# Mutations in a minibinder against a Chryseobacterium peptidase M41 domain-containing protein

Target sequence: MITFQDKVKIRRVFFHELGHYISAKLNQKYYTGFGSEYIKIYPCENKFDEFCGKTEPNIPADYDNSSIFWERIAEALISSIYGCIFQSYFSNSSTLDFCFEHFGVDDMLKHNGIIANHRLGHYKKFQLNQLYNRHYQEIFTSNILDELRTIDYLALLIPIENEFDSFFVNLIELDNDLKEFVENYCDFYQKFVDDVRKIIIEK

Starting binder, 78 residues: MSDIDKKLKAILEQMRKEEFYDLDYFLYQLSIIFDGDEEAVKEYLKKLKNDDDMRELVKETGGEEMLQVVEFALAWVS

Co-folded model of the target and the binder:
Amino acid sequence: MITFQDKVKIRRVFFHELGHYISAKLNQKYYTGFGSEYIKIYPCENKFDEFCGKTEPNIPADYDNSSIFWERIAEALISSIYGCIFQSYFSNSSTLDFCFEHFGVDDMLKHNGIIANHRLGHYKKFQLNQLYNRHYQEIFTSNILDELRTIDYLALLIPIENEFDSFFVNLIELDNDLKEFVENYCDFYQKFVDDVRKIIIEK
Amino acid sequence: MSDIDKKLKAILEQMRKEEFYDLDYFLYQLSIIFDGDEEAVKEYLKKLKNDDDMRELVKETGGEEMLQVVEFALAWVS
Repeated sequence: MITFQDKVKIRRVFFHELGHYISAKLNQKYYTGFGSEYIKIYPCENKFDEFCGKTEPNIPADYDNSSIFWERIAEALISSIYGCIFQSYFSNSSTLDFCFEHFGVDDMLKHNGIIANHRLGHYKKFQLNQLYNRHYQEIFTSNILDELRTIDYLALLIPIENEFDSFFVNLIELDNDLKEFVENYCDFYQKFVDDVRKIIIEK
Repeated sequence: MSDIDKKLKAILEQMRKEEFYDLDYFLYQLSIIFDGDEEAVKEYLKKLKNDDDMRELVKETGGEEMLQVVEFALAWVS
């Protein structure tokens, strides 16, 4: 039986990973290699009494050598920050900063590595951060994510044999819960992807 | 004022002072107050939403934003 305190901890992790999952699913429109094999929620190894999560996007290690290199950068950047977008919204946070600083440190390392590896520079990084905050404020001040509050995330947890307090999320049932949302969210998400691409390709 | 209500008031004052209206923090603090008793947390949240005196305590102490946090918290535990 999951304790009430653990239900609260898992809630935050679930919505963080859901953000990564949904961005990966929407990114498949442009590259079928995007997507997620699993969502795992488990006790952190290096943080006592905390839960960690993992959503594994399928981006090849040599992605930047692709003939559509610039298109992949936008999706990769967005995927790295979308966990905190969802976590912040469902935690009722008015800004992204707390999540980036406390829960999305690894995500931001990934994001900033992409910026450095592709030499986008500090001005584009600044413009991207402004764009992320504008996108989040549109989410925070609207009801566009509210239908996801009805997801019974605890019912989606599948215990992993021989691992204490570790779970996979039932993606078949999650996808059923997400079907209408993904269809309705696609245009809003696409506008954001296009805006990110515009900054990346700017001279 | 009950000991539980005093603990709630302290949490609301802290959240307002820090402008930190985080739902997960609020739920976790309630779990501490009630020693992890989920049904007790649920019944207390119903009181905070529906009892006029308690709703006013939430509003006066934590501000209008805490009324929304209470509603989200109750929806989640229900």

The site on this Chryseobacterium protein centers on an N-terminal helix bearing Phe4, Gln5, Lys7, Val8, Lys9, Arg11 and Arg12. It extends to target Phe90, Ser91, Asn92, Phe98, Phe140, Arg149 and Tyr153. The binder faces it with helices 2, 3 and 5 and the loop before helix 2.

All structures and effects described here are computed, from evaluation of predicted interfaces, and none is measured. Mutated positions always belong to the binder.

## Candidate 1

Ser31 to His with Phe72 to Gly sharply reduces predicted binding. Ser31 in helix 2 had rested against target Phe4 and Gln5, and Phe72 in helix 5 against Asn92 and Arg149. The mutant cannot be placed reliably on the target. Histidine may crowd its site, or glycine may leave a gap and weaken the helix.

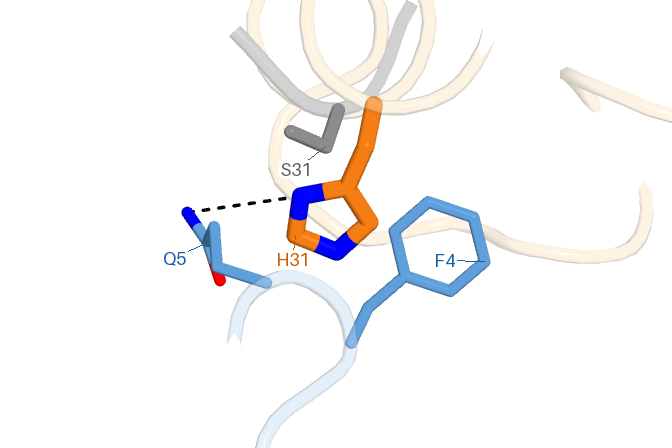
Ser31 to His beside target Phe4 and Gln5, with the old side chain gray, the new one orange and target residues blue. The close-ups each come from a single predicted structure, whose polar contacts are dashed; the text counts only contacts that most of the models share.

## Candidate 2

Asp22 to Met with Glu38 to His is predicted to destabilize the complex severely. Loop residue Asp22 only grazed target Ser91, whereas Glu38 in helix 3 packed against Phe4 and formed a salt bridge with Lys7. No dependable binding mode emerges. Removing acids beside a basic target helix is a plausible cause.

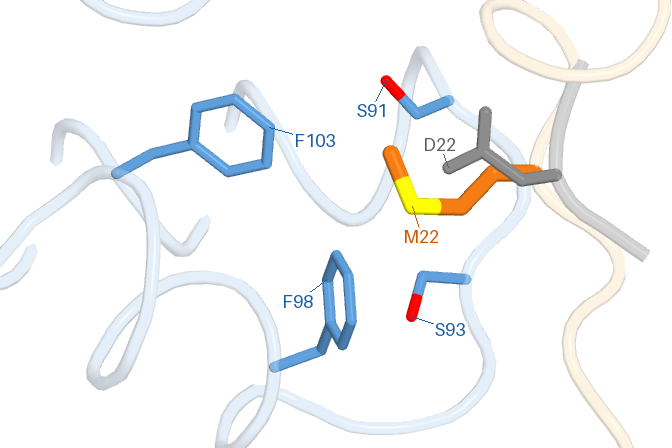
Asp22 to Met near target Ser91, Ser93, Phe98 and Phe103.

## Candidate 3

Asp24 to Asn with Ser31 to Glu gives a much poorer predicted binder. Neutral Asn24, in helix 2, keeps the hydrogen bond to target Ser91 but loses the Arg11 salt bridge and the packing against Arg12. Glu31 still touches Phe4 but no longer Gln5. Either loss could be responsible.

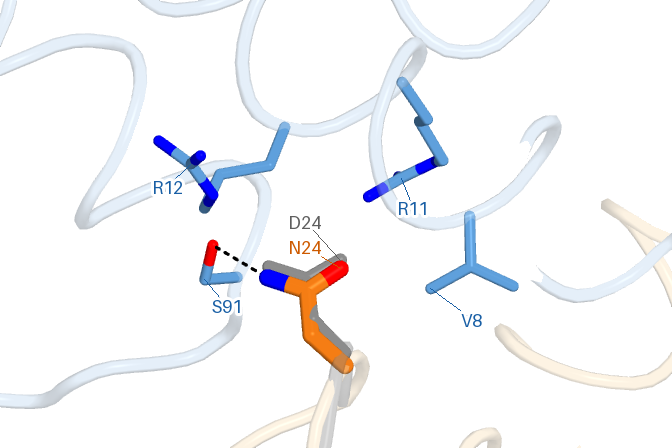
Asp24 to Asn among target Val8, Arg11, Arg12 and Ser91.

## Candidate 4

With Phe20 to Arg and Leu23 to Tyr, predicted affinity decreases steeply. Loop residue Phe20 had packed against target Phe98, while Leu23 in helix 2 lay against Ser91 and shared a backbone hydrogen bond with it. The mutant's position is uncertain. Arginine may replace an aromatic contact poorly, and tyrosine may be too bulky.

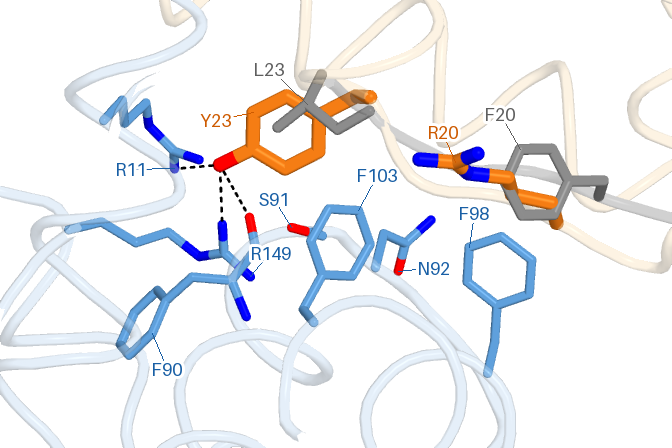
Leu23 to Tyr and Phe20 to Arg near target Ser91, Asn92 and Phe98.

## Candidate 5

Ser31 to Ala with Phe72 to Leu improves predicted binding, and this becomes the best design so far. Ala31 retains target Phe4 and Gln5, while Leu72 keeps Asn92 and releases Arg149. Neither gains a partner, so the contacts do not explain the benefit. Both residues favor helices, which may help, but their contributions cannot be separated.

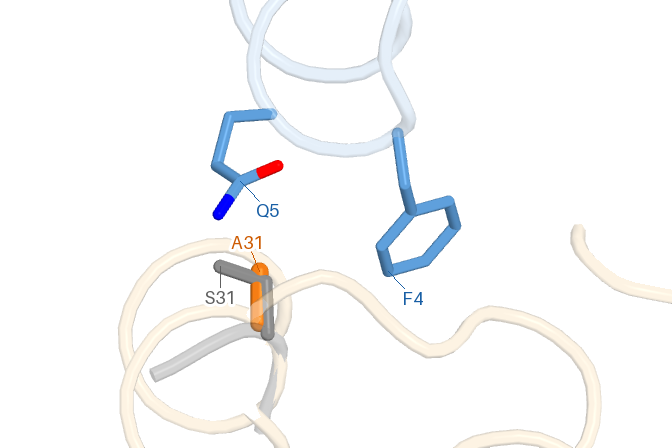
Ser31 to Ala beside target Phe4 and Gln5.

## Candidate 6

Leu23 to Glu underperforms in silico by a wide margin. Glu23 preserves the packing and backbone hydrogen bond with target Ser91 and even adds salt bridges to Arg11 and Arg149. The contacts alone therefore do not account for the loss. Stripping water from a charge placed where leucine sat may cost more than those bridges return.

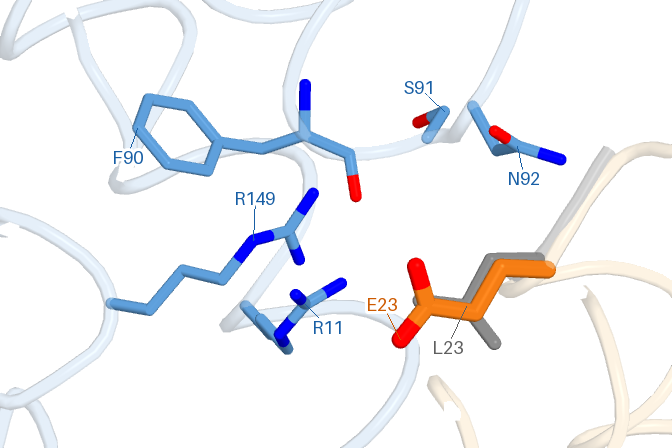
Leu23 to Glu near target Arg11, Ser91 and Arg149.

## Candidate 7

Phe20 to Tyr with Asp24 to Gln reduces predicted binding. Tyr20 still packs against target Phe98. Gln24 hydrogen-bonds to Arg11 and the Val8 backbone, but gives up the Arg11 salt bridge and the Ser91 hydrogen bond. The missing charge is a likely cause, although the tyrosine may contribute.

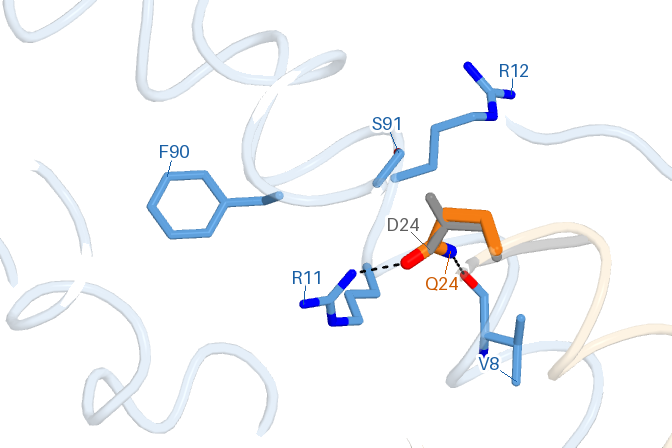
Asp24 to Gln among target Val8, Arg11, Arg12 and Ser91.

## Candidate 8

Asp22 to Met with Trp76 to Arg yields a far poorer predicted binder. Trp76 in helix 5 had spanned target Phe4, Lys7, Val8, Arg11 and Tyr153, and the mutant has no reliable placement. Arginine could be repelled by Lys7 and Arg11. However, Met22, which replaces a light contact with Ser91, also appears in candidate 2 and may share the blame.

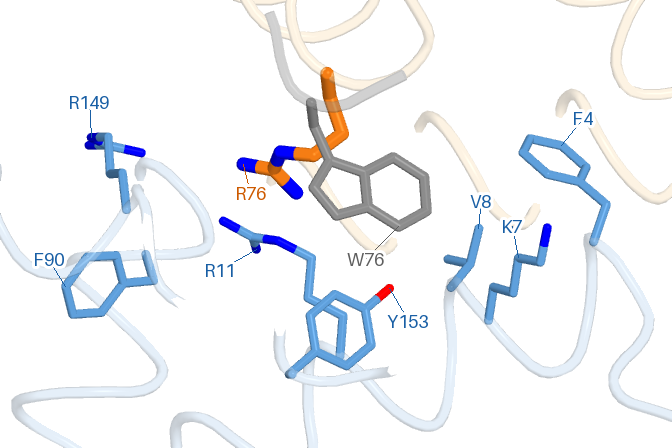
Trp76 to Arg near target Phe4, Lys7, Val8, Arg11 and Tyr153.

## Candidate 9

Asp24 to Met with Glu38 to Ile is predicted to destabilize the complex greatly. These hydrophobic residues replace the acids that paired with target Arg11 and Lys7, respectively, and the resulting binding mode is uncertain. Leaving those positive charges without their partners probably contributes.

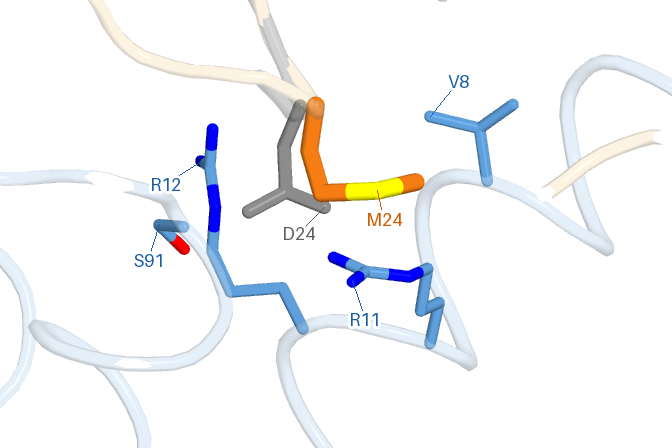
Asp24 to Met, overlaid on the earlier design's pose, near target Val8, Arg11, Arg12 and Ser91.

## Candidate 10

Asp35 to Asn with Gly36 to Leu causes a large decrease in predicted affinity. Both original loop residues brushed target Gln5, and Gly36 also brushed Phe4. Asn35 makes no persistent contact, and Leu36 packs against Gln5 while binder Ala31 loses that contact. Leucine may displace its neighbor or strain a turn that needs glycine.

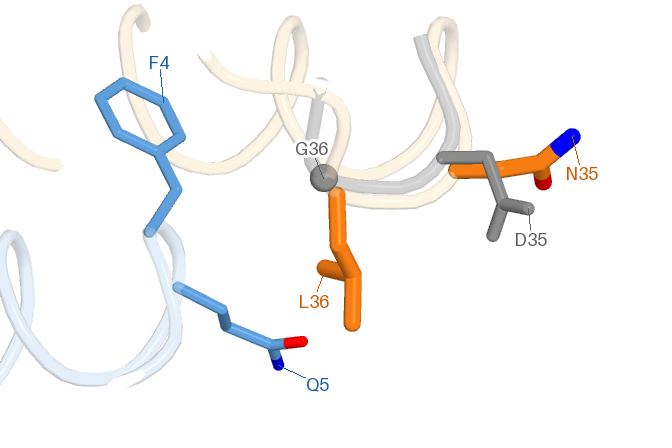
Gly36 to Leu and Asp35 to Asn beside target Phe4 and Gln5.

## Candidate 11

Asp24 to Glu is predicted to stabilize the complex and is carried forward. Glu24 keeps the salt bridge to target Arg11, the hydrogen bond to Ser91 and the packing against Arg12 and Ser91. It adds a salt bridge to Arg12 and packing against Val8. The extra methylene apparently lets the acid reach both arginines. Length alone seems insufficient, given the glutamine in candidate 7.

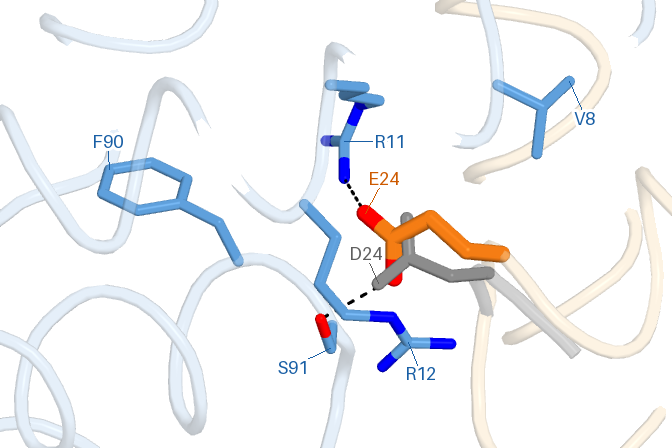
Asp24 to Glu among target Val8, Arg11, Arg12 and Ser91.

## Candidate 12

Tyr28 to Leu with Gln68 to Lys outperforms the best design so far in silico, and both mutations are kept. Leu28 in helix 2 retains target Gln5 and Lys9 and adds hydrophobic packing against Val8. In helix 5, Gln68 scarcely reached Asn92, whereas Lys68 packs against it and forms a hydrogen bond. Either or both could supply the gain.

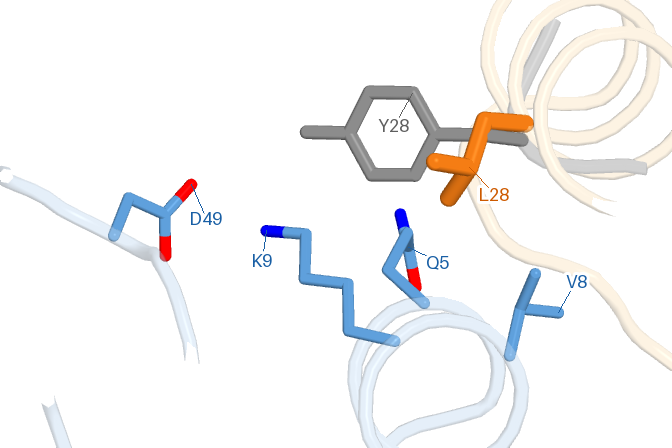
Tyr28 to Leu near target Gln5, Val8 and Lys9.

## Candidate 13

Trp76 to Met leaves predicted binding essentially unchanged and is not retained. Met76 holds target Val8 and Arg11 but loses Phe4, Lys7 and Tyr153, while binder Leu72 gains contact with Arg149. That gain may compensate, or hydrophobic cover of Val8 and Arg11 may be the main job of this position.

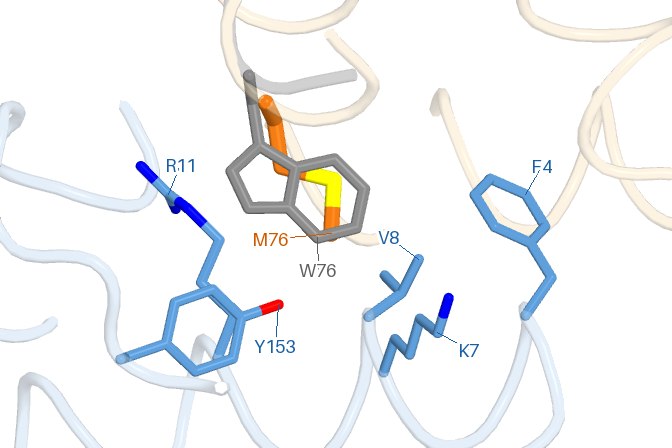
Trp76 to Met near target Phe4, Lys7, Val8, Arg11 and Tyr153.

## Candidate 14

Leu72 to Glu makes a poorer predicted binder. Packing against target Asn92 is exchanged for a salt bridge with Arg149. As at position 23, a new charge pair does not appear to repay the loss of a hydrophobic side chain.

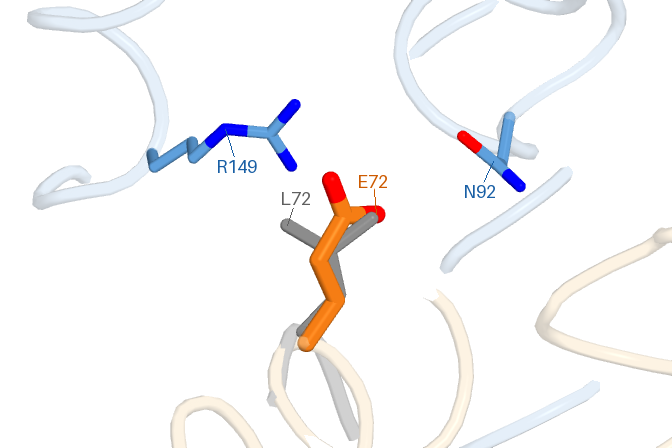
Leu72 to Glu beside target Asn92 and Arg149.

## Candidate 15

After Lys68 to Arg, predicted affinity stays about level, and lysine is kept. Arg68 preserves the hydrogen bond to target Asn92 but loses the packing there and brings its charge close to Arg149. The shared hydrogen bond may be what makes the two residues comparable.

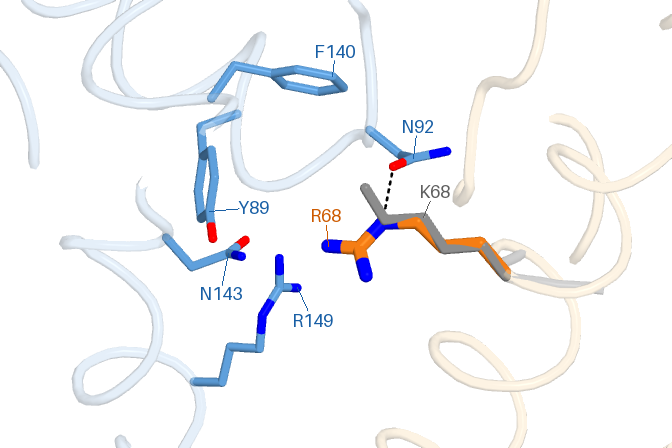
Lys68 to Arg near target Asn92, Phe140 and Arg149.

## Candidate 16

Leu23 to Ile with Asp51 to Glu performs about equally in silico, and neither mutation is adopted. Ile23 maintains the packing and backbone hydrogen bond with target Ser91 and also touches Asn92. Loop position 51 has no lasting target contact with either acid. An aliphatic residue of similar size seems tolerated at position 23.

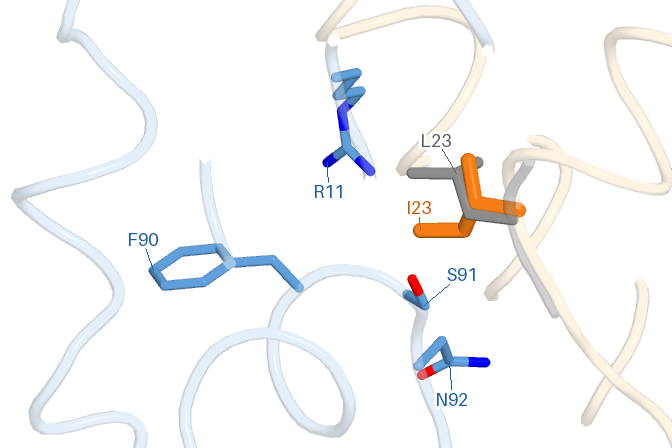
Leu23 to Ile near target Arg11, Phe90, Ser91 and Asn92.

## The best design

Candidate 12 is the best overall, combining Asp24 to Glu, Tyr28 to Leu, Ser31 to Ala, Gln68 to Lys and Phe72 to Leu. It is a far better predicted binder than the starting design, and its interface is modelled with confidence.

Final binder sequence: MSDIDKKLKAILEQMRKEEFYDLEYFLLQLAIIFDGDEEAVKEYLKKLKNDDDMRELVKETGGEEMLKVVELALAWVS

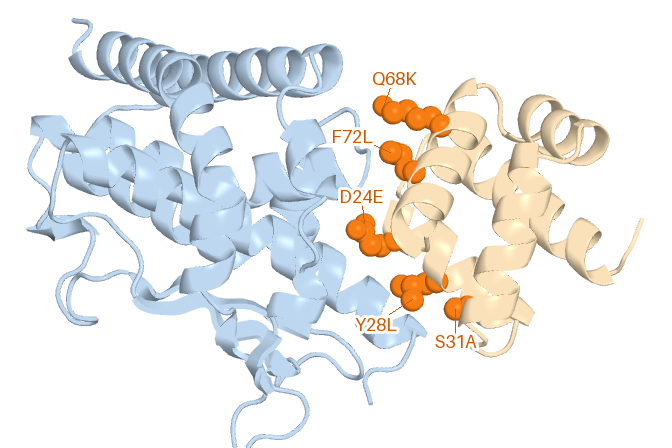
The final complex, with the target pale blue, the binder pale orange and side chains that differ from the start as orange spheres.

## What the predictions favor for this target

The predictions favor acids facing the basic N-terminal helix. The clearest case is binder Glu24, which bridges target Arg11 and Arg12 and hydrogen-bonds to Ser91. In the final model, Glu38 also pairs with Lys7 and Asp22 with Arg12. Every candidate that removes one of these acids fares worse, though always alongside a second mutation.

Hydrophobic residues cover the rest of that helix. Binder Leu27, Leu28 and Trp76 meet target Val8, while Ala31, Val41, Trp76 and Val77 surround Phe4. Methionine is tolerated at position 76, and position 31 appears to prefer a small side chain.

Around target Ser91 and Asn92, the models favor backbone hydrogen bonds from binder Tyr21 and Leu23, leucine or isoleucine at 23, leucine at 72, and lysine or arginine as a hydrogen-bond donor at 68. Binder Phe20 supplies an aromatic partner for target Phe98.

The predictions argue against glutamate at 23 or 72, even though it forms salt bridges at both. On weaker evidence from paired mutations, they also discourage arginine at 20 or 76, tyrosine at 23, glycine at 72, and bulky residues at 31 or 36.